Designing a minibinder against an Escherichia coli FCD domain-containing protein

A lone tryptophan lies in the target site of this Escherichia coli FCD domain-containing protein, among hydrophobic helical residues and their polar neighbors. Every structure and binding outcome here is computed by a predictive model rather than measured.

Target sequence: MKDFERLRIFFETNLVRYAAKNATPEDIHRLEKVLSIHHNSLRTPEVYAQYDIEFHSILADIPDNKVLKTIHSAFSEWLIMAKPLEKNKMTYENNKKTHQQHIEILTAIKEHDCDKAEQLMYNHLYKRIEAS

Starting binder: NKKEKLKEKQKEVLKYFKLLKNFLKIYLKDPEGFNDEFKKMAKNIDDDDIKDFLKFFYPKFKDKSYKKDNKKMFKKAKKLIDALDAIEKFLFKQ

Computed backbone of the complex, before any changes:
């Protein structure tokens, strides 16, 4: 669903810019913990998908805004309902690539580099549109 | 009651999407007048979470330096409105 992913890119790239400027040490620790579990699940598609969603959910929580939380929650539920997991596309190699992209995004957040974090998130999500 | 909570969430999101579309339409109608029209829109919003939600996106649209790159921003705003419309149509079917 190309239109949905365009809207998701718009929201997620703005969220990651906010995180790069405003994430607390506690926010960073939450993201690091999720990425550790995500790394250990590269061969387990269901767990990998769960912690992929959790990484993005933490980013959506950082602004502490009810509207953004509600929209992100609806996106997550709508994605699950409209487009079930495709296990054959969740190979170890693809998961390793997307996990590395999450590491790079978090690194940019920790460096407070809003523009780099935005570009990395855009590239990360854009590749998912091409894979559809 | 999970279905009722999801319907309530979707109804709430549709309200927020209408506000975001109005924000984008103000920009598309007159990028040079956008700052003044957004301030008028924001004055009429009593809910701080809604106001902050729109302000979350505002910096990308307000800068006069974007006027030279308006063609790309226009195209993005139009595509975002189209995406919002498509999502609303999908949610209405649910």
């Amino acid at each position: 669903m190309k239109d949905f992913e365009r809207l998701r890119i718009f929201f997620e790239t703005n969220l990651v810019r906010y995180a790069a400027k405003n994430a607390t040490p506690e926010d960073i620790h939450r993201l690091e913990k999720v990425l550790s579990i995500h790394h250990n699940s590269l061969r387990t598609p269901e767990v990998y998908a769960q912690y992929d969603i959790e990484f993005h959910s933490i980013l959506a929580d950082i602004p502490d805004n009810k509207v953004l939380k509600t929209i992100h929650s609806a996106f997550s539920e709508w994605l699950i309902m409209a487009k079930p997991l495709e296990k054959n596309k969740m190979t170890y190699e693809n998961n390793k690539k997307t996990h590395q992209q999450h590491i790079e995004i978090l690194t940019a957040i920790k460096e407070h580099d809003c523009d780099k974090a935005e570009q990395l998130m855009y590239n990360h999500l854009y590749k998912r549109i091409e894979a559809s | 009651n999970k279905k009722e909570k999801l319907k309530e969430k979707q109804k709430e999101v549709l309200k927020y999407f209408k506000l975001l579309k109005n924000f984008l339409k103000i920009y598309l109608k007159d990028p040079e007048g956008f700052n003044d029209e957004f301030k008028k829109m924001a004055k009429n919003i009593d809910d701080d979470d809604i106001k902050d939600f729109l302000k979350f996106f505002y910096p990308k649209f307000k800068d006069k330096s974007y006027k030279k790159d308006n063609k790309k921003m226009f195209k993005k705003a139009k595509k975002l409105i189209d995406a919002l419309d498509a999502i609303e149509k999908f949610l209405f079917k649910q």

Each candidate modifies the working design, the best binder so far. Replaced residues belong to the binder, and the partners they touch belong to the target.

1. Problem: Y16 in helix 1 touches target V67, T70 and I71; F56 in helix 3 touches N14, L15, Y18 and L68. Would Y16F+F56L be expected to raise or lower binding? Solution: Neither; it would likely leave binding about unchanged. Both keep their partners, suggesting that the hydroxyl at 16 and the ring at 56 are dispensable. The working design stays.

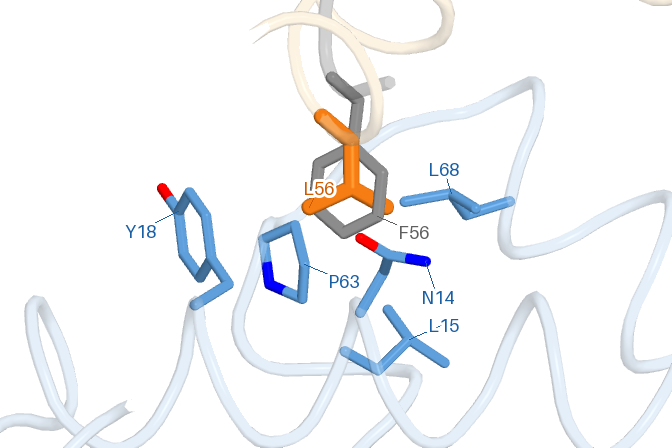
F56L near target N14, L15, Y18 and L68, with the old side chain gray, the new orange and target residues blue. The close-ups each come from a single predicted structure, whose polar contacts are dashed; some don't hold up in repeat predictions, and the text doesn't count them.

2. Problem: L6 in helix 1 meets target E77 and M81; L84 in helix 4 meets L7. Consider L6A+L84Y. Does it raise, lower or preserve predicted binding? Solution: Lowers it. Y84 still meets L7, but A6 has no steady partner, probably because alanine is too short.

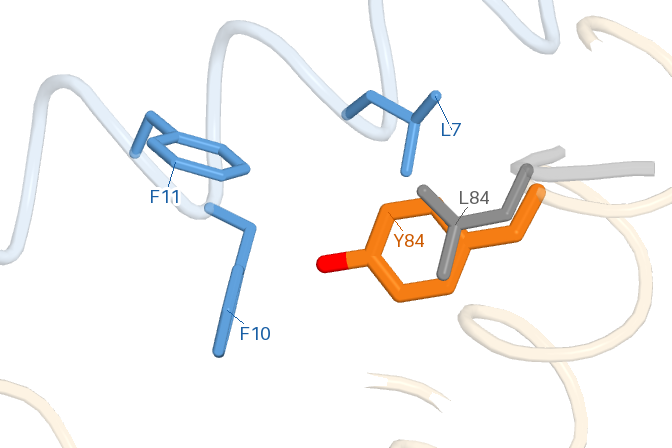
L84Y beside target L7, F10 and F11.

3. Problem: F17 in helix 1 rests against target L7, I71 and F75, and F56 against the patch around Y18. Is F17M+F56H predicted to be beneficial, detrimental or neutral? Solution: Detrimental. M17 trades L7 for F11, while H56 keeps its partners. Methionine's flexibility or histidine's polarity may suit these largely hydrophobic surfaces poorly.

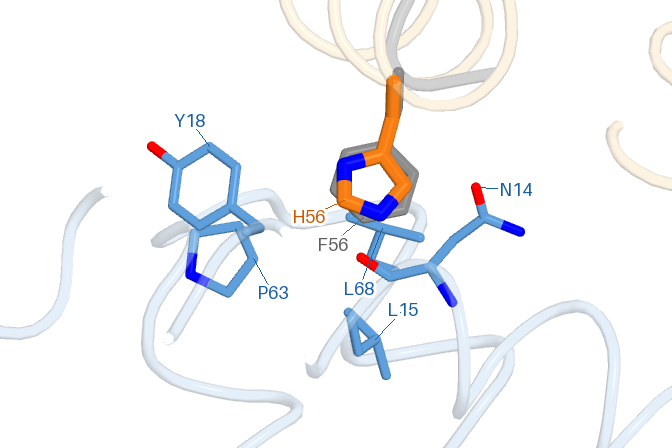
F56H beside target N14, L15, Y18 and L68.

4. Problem: In helix 4, L84 touches target L7 and F90 touches M1. Would L84W+F90I be expected to beat the working design? Solution: Probably not; it would fall short. Both replacements only graze their partners, and binder I87 loses target W78, suggesting a poorer fit along this helix.

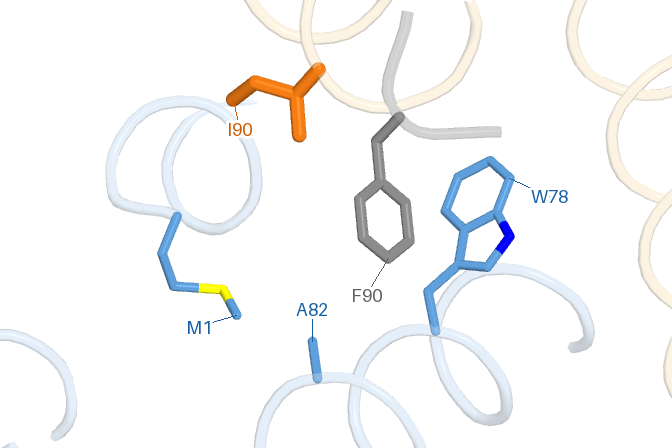
F90I beside target M1, W78 and A82.

5. Problem: L6 touches target E77 and M81; F53 in helix 3 nestles among F11, V67, L68 and I71. Assess whether L6V+F53H damages binding. Solution: It does; predicted binding suffers greatly, and the binder cannot be placed reliably. Burying polar histidine among hydrophobic residues is a plausible cause.

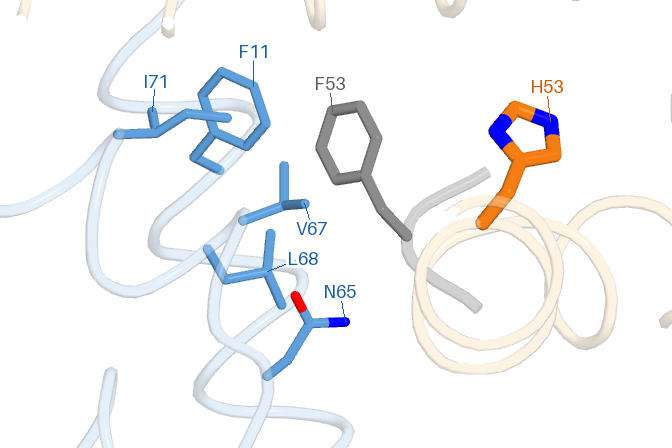
F53H beside target F11, V67, L68 and I71.

6. Problem: F17 contacts target L7, I71 and F75; F57 in helix 3 contacts F10, F11 and N14. Would F17L+F57M be expected to raise or lower binding? Solution: Lower it, most likely. L17 makes no lasting contact and M57 keeps only F10. The rings probably cover this aromatic surface better.

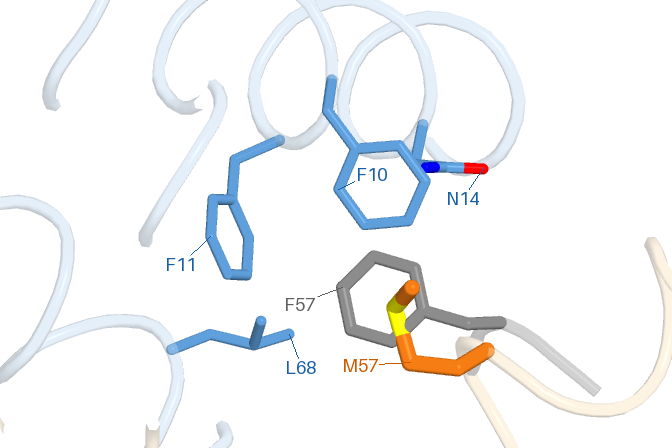
F57M beside target F10, F11 and N14.

7. Problem: F53 touches target F11, V67, L68 and I71; F56 touches N14, L15, Y18 and L68. Consider F53Y+F56I. Does it raise, lower or preserve predicted binding? Solution: Raises it, and both replacements enter the working design. Y53 keeps its partners, I56 reaches target P63, and binder F17 and L20 gain target F11 and F10, respectively. Those last two gains also occur in neutral candidate 1, so better local fit at 53 or 56 seems the likelier explanation.

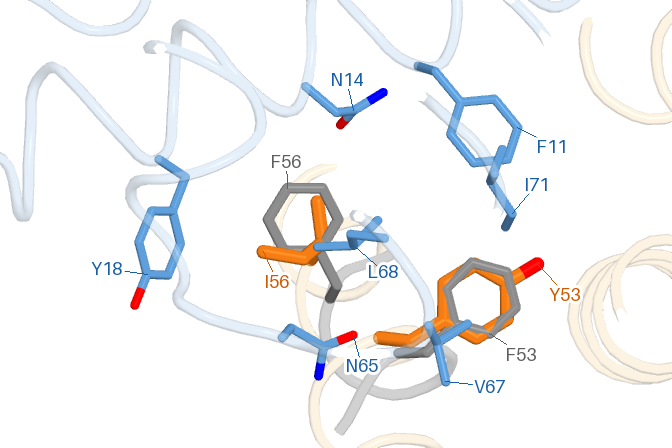
F53Y+F56I beside target F11, Y18, V67 and L68.

8. Problem: V13 in helix 1 meets target T70 and I71; F57 meets F10, F11 and N14. Choose one label for the predicted effect of V13T+F57Y: beneficial, detrimental or neutral. Solution: Severely detrimental. No trustworthy bound arrangement emerges. Each replacement adds a hydroxyl, possibly buried without a hydrogen-bond partner.

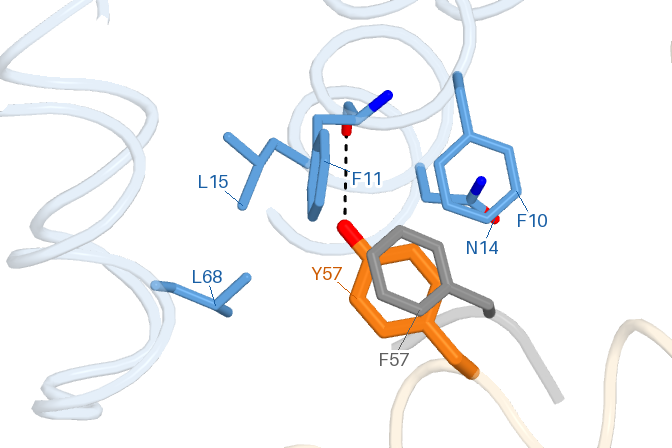
F57Y beside target F10, F11 and N14.

9. Problem: F17 touches target L7, F11, I71 and F75; L80 in helix 4 touches F10. If built, would F17Y+L80F be expected to beat the working design? Solution: Probably not; it would fall far short. Y17 loses F75, although F80 adds L7 and F11. The larger side chains may crowd the interface.

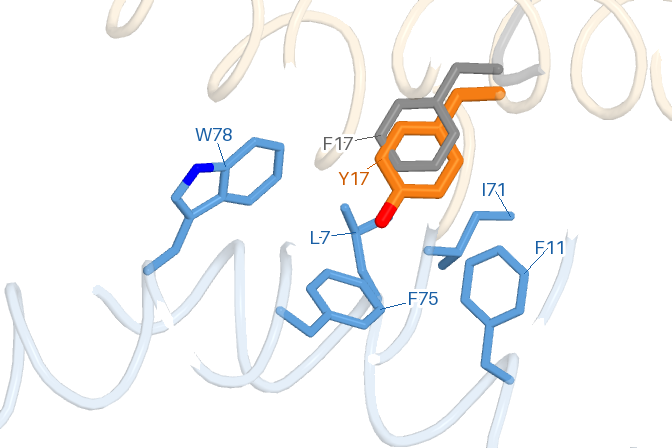
F17Y beside target L7, F11, I71 and F75.

10. Problem: V13 lies against target T70 and I71, and A83 in helix 4 against D3 and L7. Assess whether V13A+A83S damages binding. Solution: It doesn't; predicted binding improves, and both replacements are kept. A13 meets I71 and F75, S83 hydrogen-bonds to D3 and R6, and binder Q10 hydrogen-bonds to the backbone of target A74. Closer seating of helix 1, serine's polar contacts or both may outweigh losing the salt bridge from binder K9 to target E77.

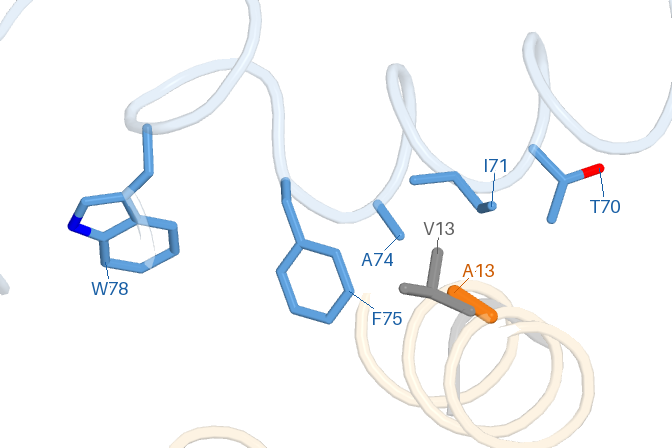
V13A beside target T70, I71, A74 and F75.

11. Problem: L6 now touches target A74, and L84 touches L7. Would L6R+L84I be expected to raise or lower binding? Solution: Lower it, most likely. I84 retains L7 and R6 moves to E77. Binder K9 regains its salt bridge, but binder Q10 loses target A74 and F75, suggesting that helix 1 shifts unfavorably.

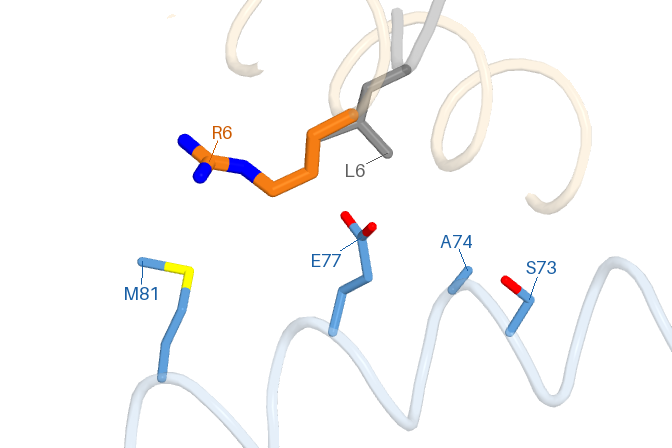
L6R beside target A74, E77 and M81.

12. Problem: F57 contacts target F10, F11 and N14; I87 in helix 4 contacts D3 and F4. Consider F57M+I87V. Does it raise, lower or preserve predicted binding? Solution: Lowers it sharply. Both keep their partners and V87 adds L7, so local contacts do not explain the drop. Helix 1's lost contacts with target A74 may contribute.

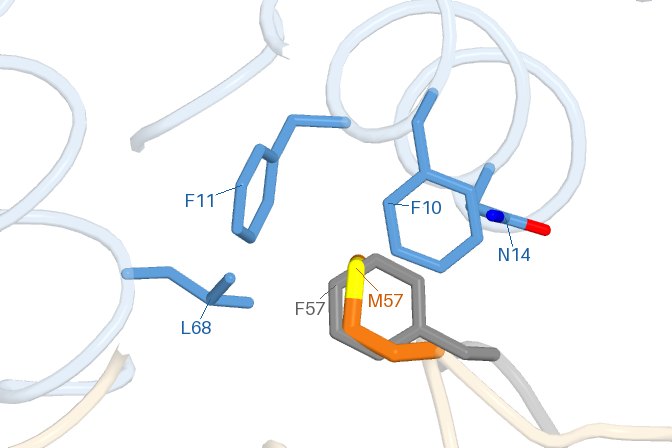
F57M beside target F10, F11, N14 and L68.

13. Problem: F17 meets target L7, F11, I71 and F75; F57 meets F10, F11 and N14. On the present working design, is F17L+F57M predicted to be beneficial, detrimental or neutral? Solution: Detrimental again. L17 exchanges F75 for W78, and M57 keeps its partners. Touching similar residues apparently does not reproduce an aromatic ring's fit.

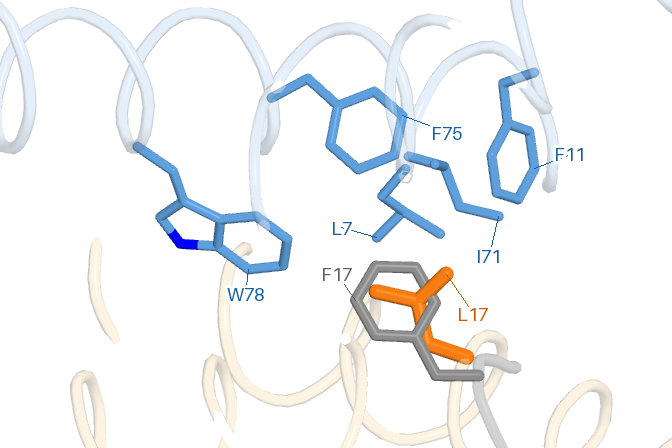
F17L beside target L7, F11, F75 and W78.

14. Problem: Y53 rests on target V67, L68 and I71, and F57 on F10, F11 and N14. Would Y53M+F57M be expected to beat the working design? Solution: Probably not; it would fall far short. M53 loses I71, though M57 adds L15 and a backbone hydrogen bond to N14. Two flexible chains probably pack less snugly than the rings.

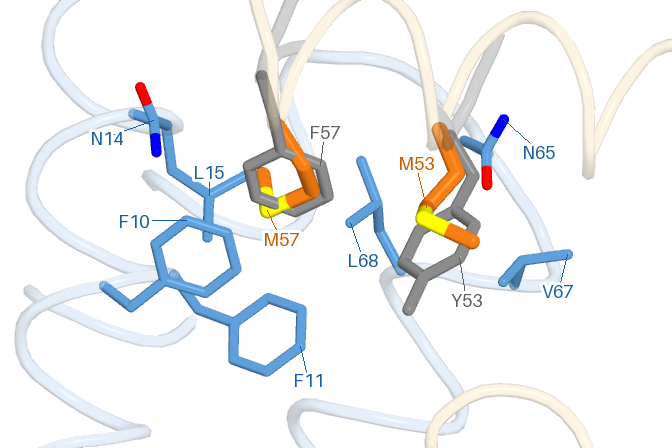
Y53M+F57M beside target F10, F11, V67 and L68.

15. Problem: L20 in helix 1 touches target F10; I56 touches N14, L15, Y18, P63 and L68. Assess whether L20V+I56R damages binding. Solution: It does; predicted binding suffers badly, leaving the binder's placement uncertain. Arginine's length and charge probably suit that mostly hydrophobic patch poorly, and valine may lack reach.

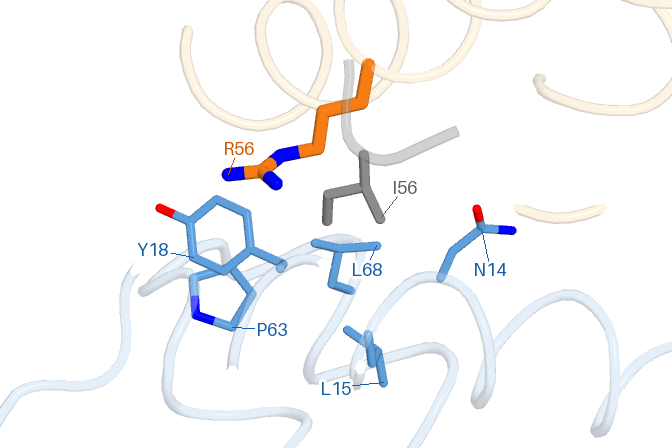
I56R beside target L15, Y18, P63 and L68.

16. Problem: In helix 1, E12 touches target T70, and F17 spans L7, F11, I71 and F75. Would E12M+F17A be expected to raise or lower binding? Solution: Lower it greatly, most likely. M12 keeps T70, but A17 has no stable contact. Removing the ring probably leaves a cavity.

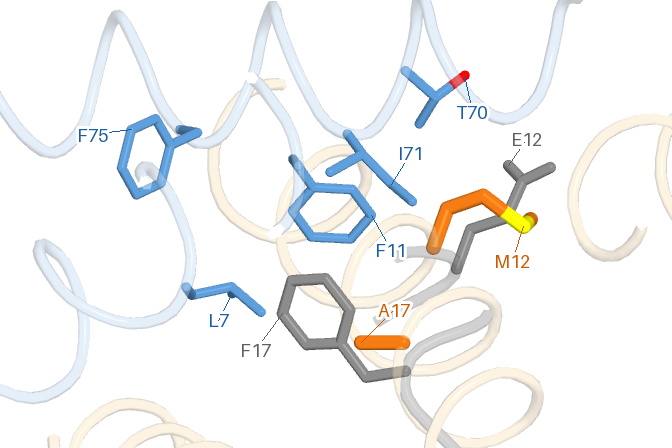
E12M+F17A beside target L7, F11, T70 and F75.

17. Problem: L20 touches target F10; D49 in helix 3 hydrogen-bonds to N65 and the K66 backbone. Consider L20W+D49Y. Does it raise, lower or preserve predicted binding? Solution: Lowers it steeply. W20 still meets F10, and Y49 keeps its backbone bond to N65 but loses the bond to K66. That loss or the added bulk may be responsible.

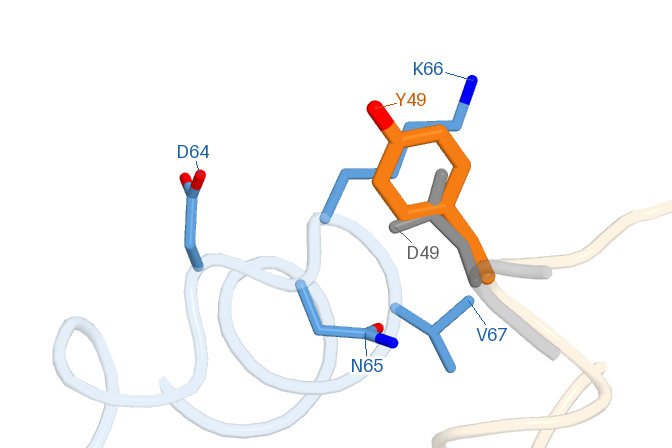
D49Y beside target D64, N65 and K66.

18. Problem: L6 contacts target A74; I87 contacts D3 and F4. Choose one label for the predicted effect of L6M+I87L: beneficial, detrimental or neutral. Solution: Detrimental. M6 moves to E77 and M81, and L87 to L7 and W78. Binder Q10 loses its hydrogen bond to target A74, again suggesting poorer seating.

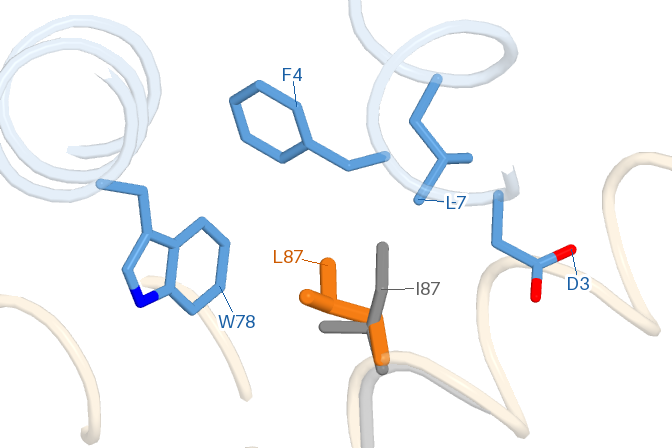
I87L beside target D3, F4, L7 and W78.

19. Problem: Y16 covers target V67, T70 and I71; D49 hydrogen-bonds to N65 and K66. If built, would Y16I+D49A be expected to beat the working design? Solution: Probably not; it would fall far short. The modelled complex is too uncertain to interpret. Losing the ring, the carboxylate or both may remove needed support.

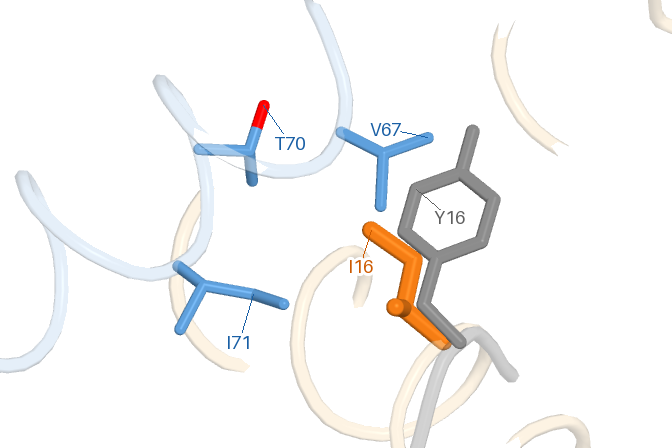
Y16I beside target V67, T70 and I71.

The best design overall is candidate 10, which carries V13A+F53Y+F56I+A83S. Its interface is modelled with confidence, and it is predicted to bind far better than the start.

Final binder: NKKEKLKEKQKEALKYFKLLKNFLKIYLKDPEGFNDEFKKMAKNIDDDDIKDYLKIFYPKFKDKSYKKDNKKMFKKAKKLIDSLDAIEKFLFKQ

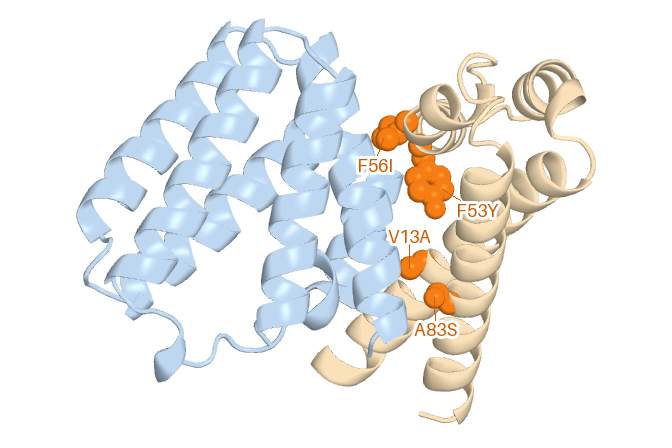
The final complex, with the target pale blue, the binder pale orange and side chains that differ from the start as orange spheres.

The predictions favor an aromatic core on the binder: phenylalanine at 17 and 57 against target L7, F10, F11 and F75, with rings at 16 and 53 over V67 and I71. Position 56 accepts a branched aliphatic side chain, and does best as isoleucine alongside Y53. Around that core they favor small alanine at 13, serine at 83 facing target D3 and R6, aspartate at 49 near target K66, leucines at 6, 20, 80 and 84, and isoleucine at 87.

They disfavor removing the core rings, adding hydroxyls at 17 or 57, placing histidine at 53 or 56 or arginine at 56, and enlarging the supporting leucines. Because replacements come in pairs, each single-position preference remains an inference.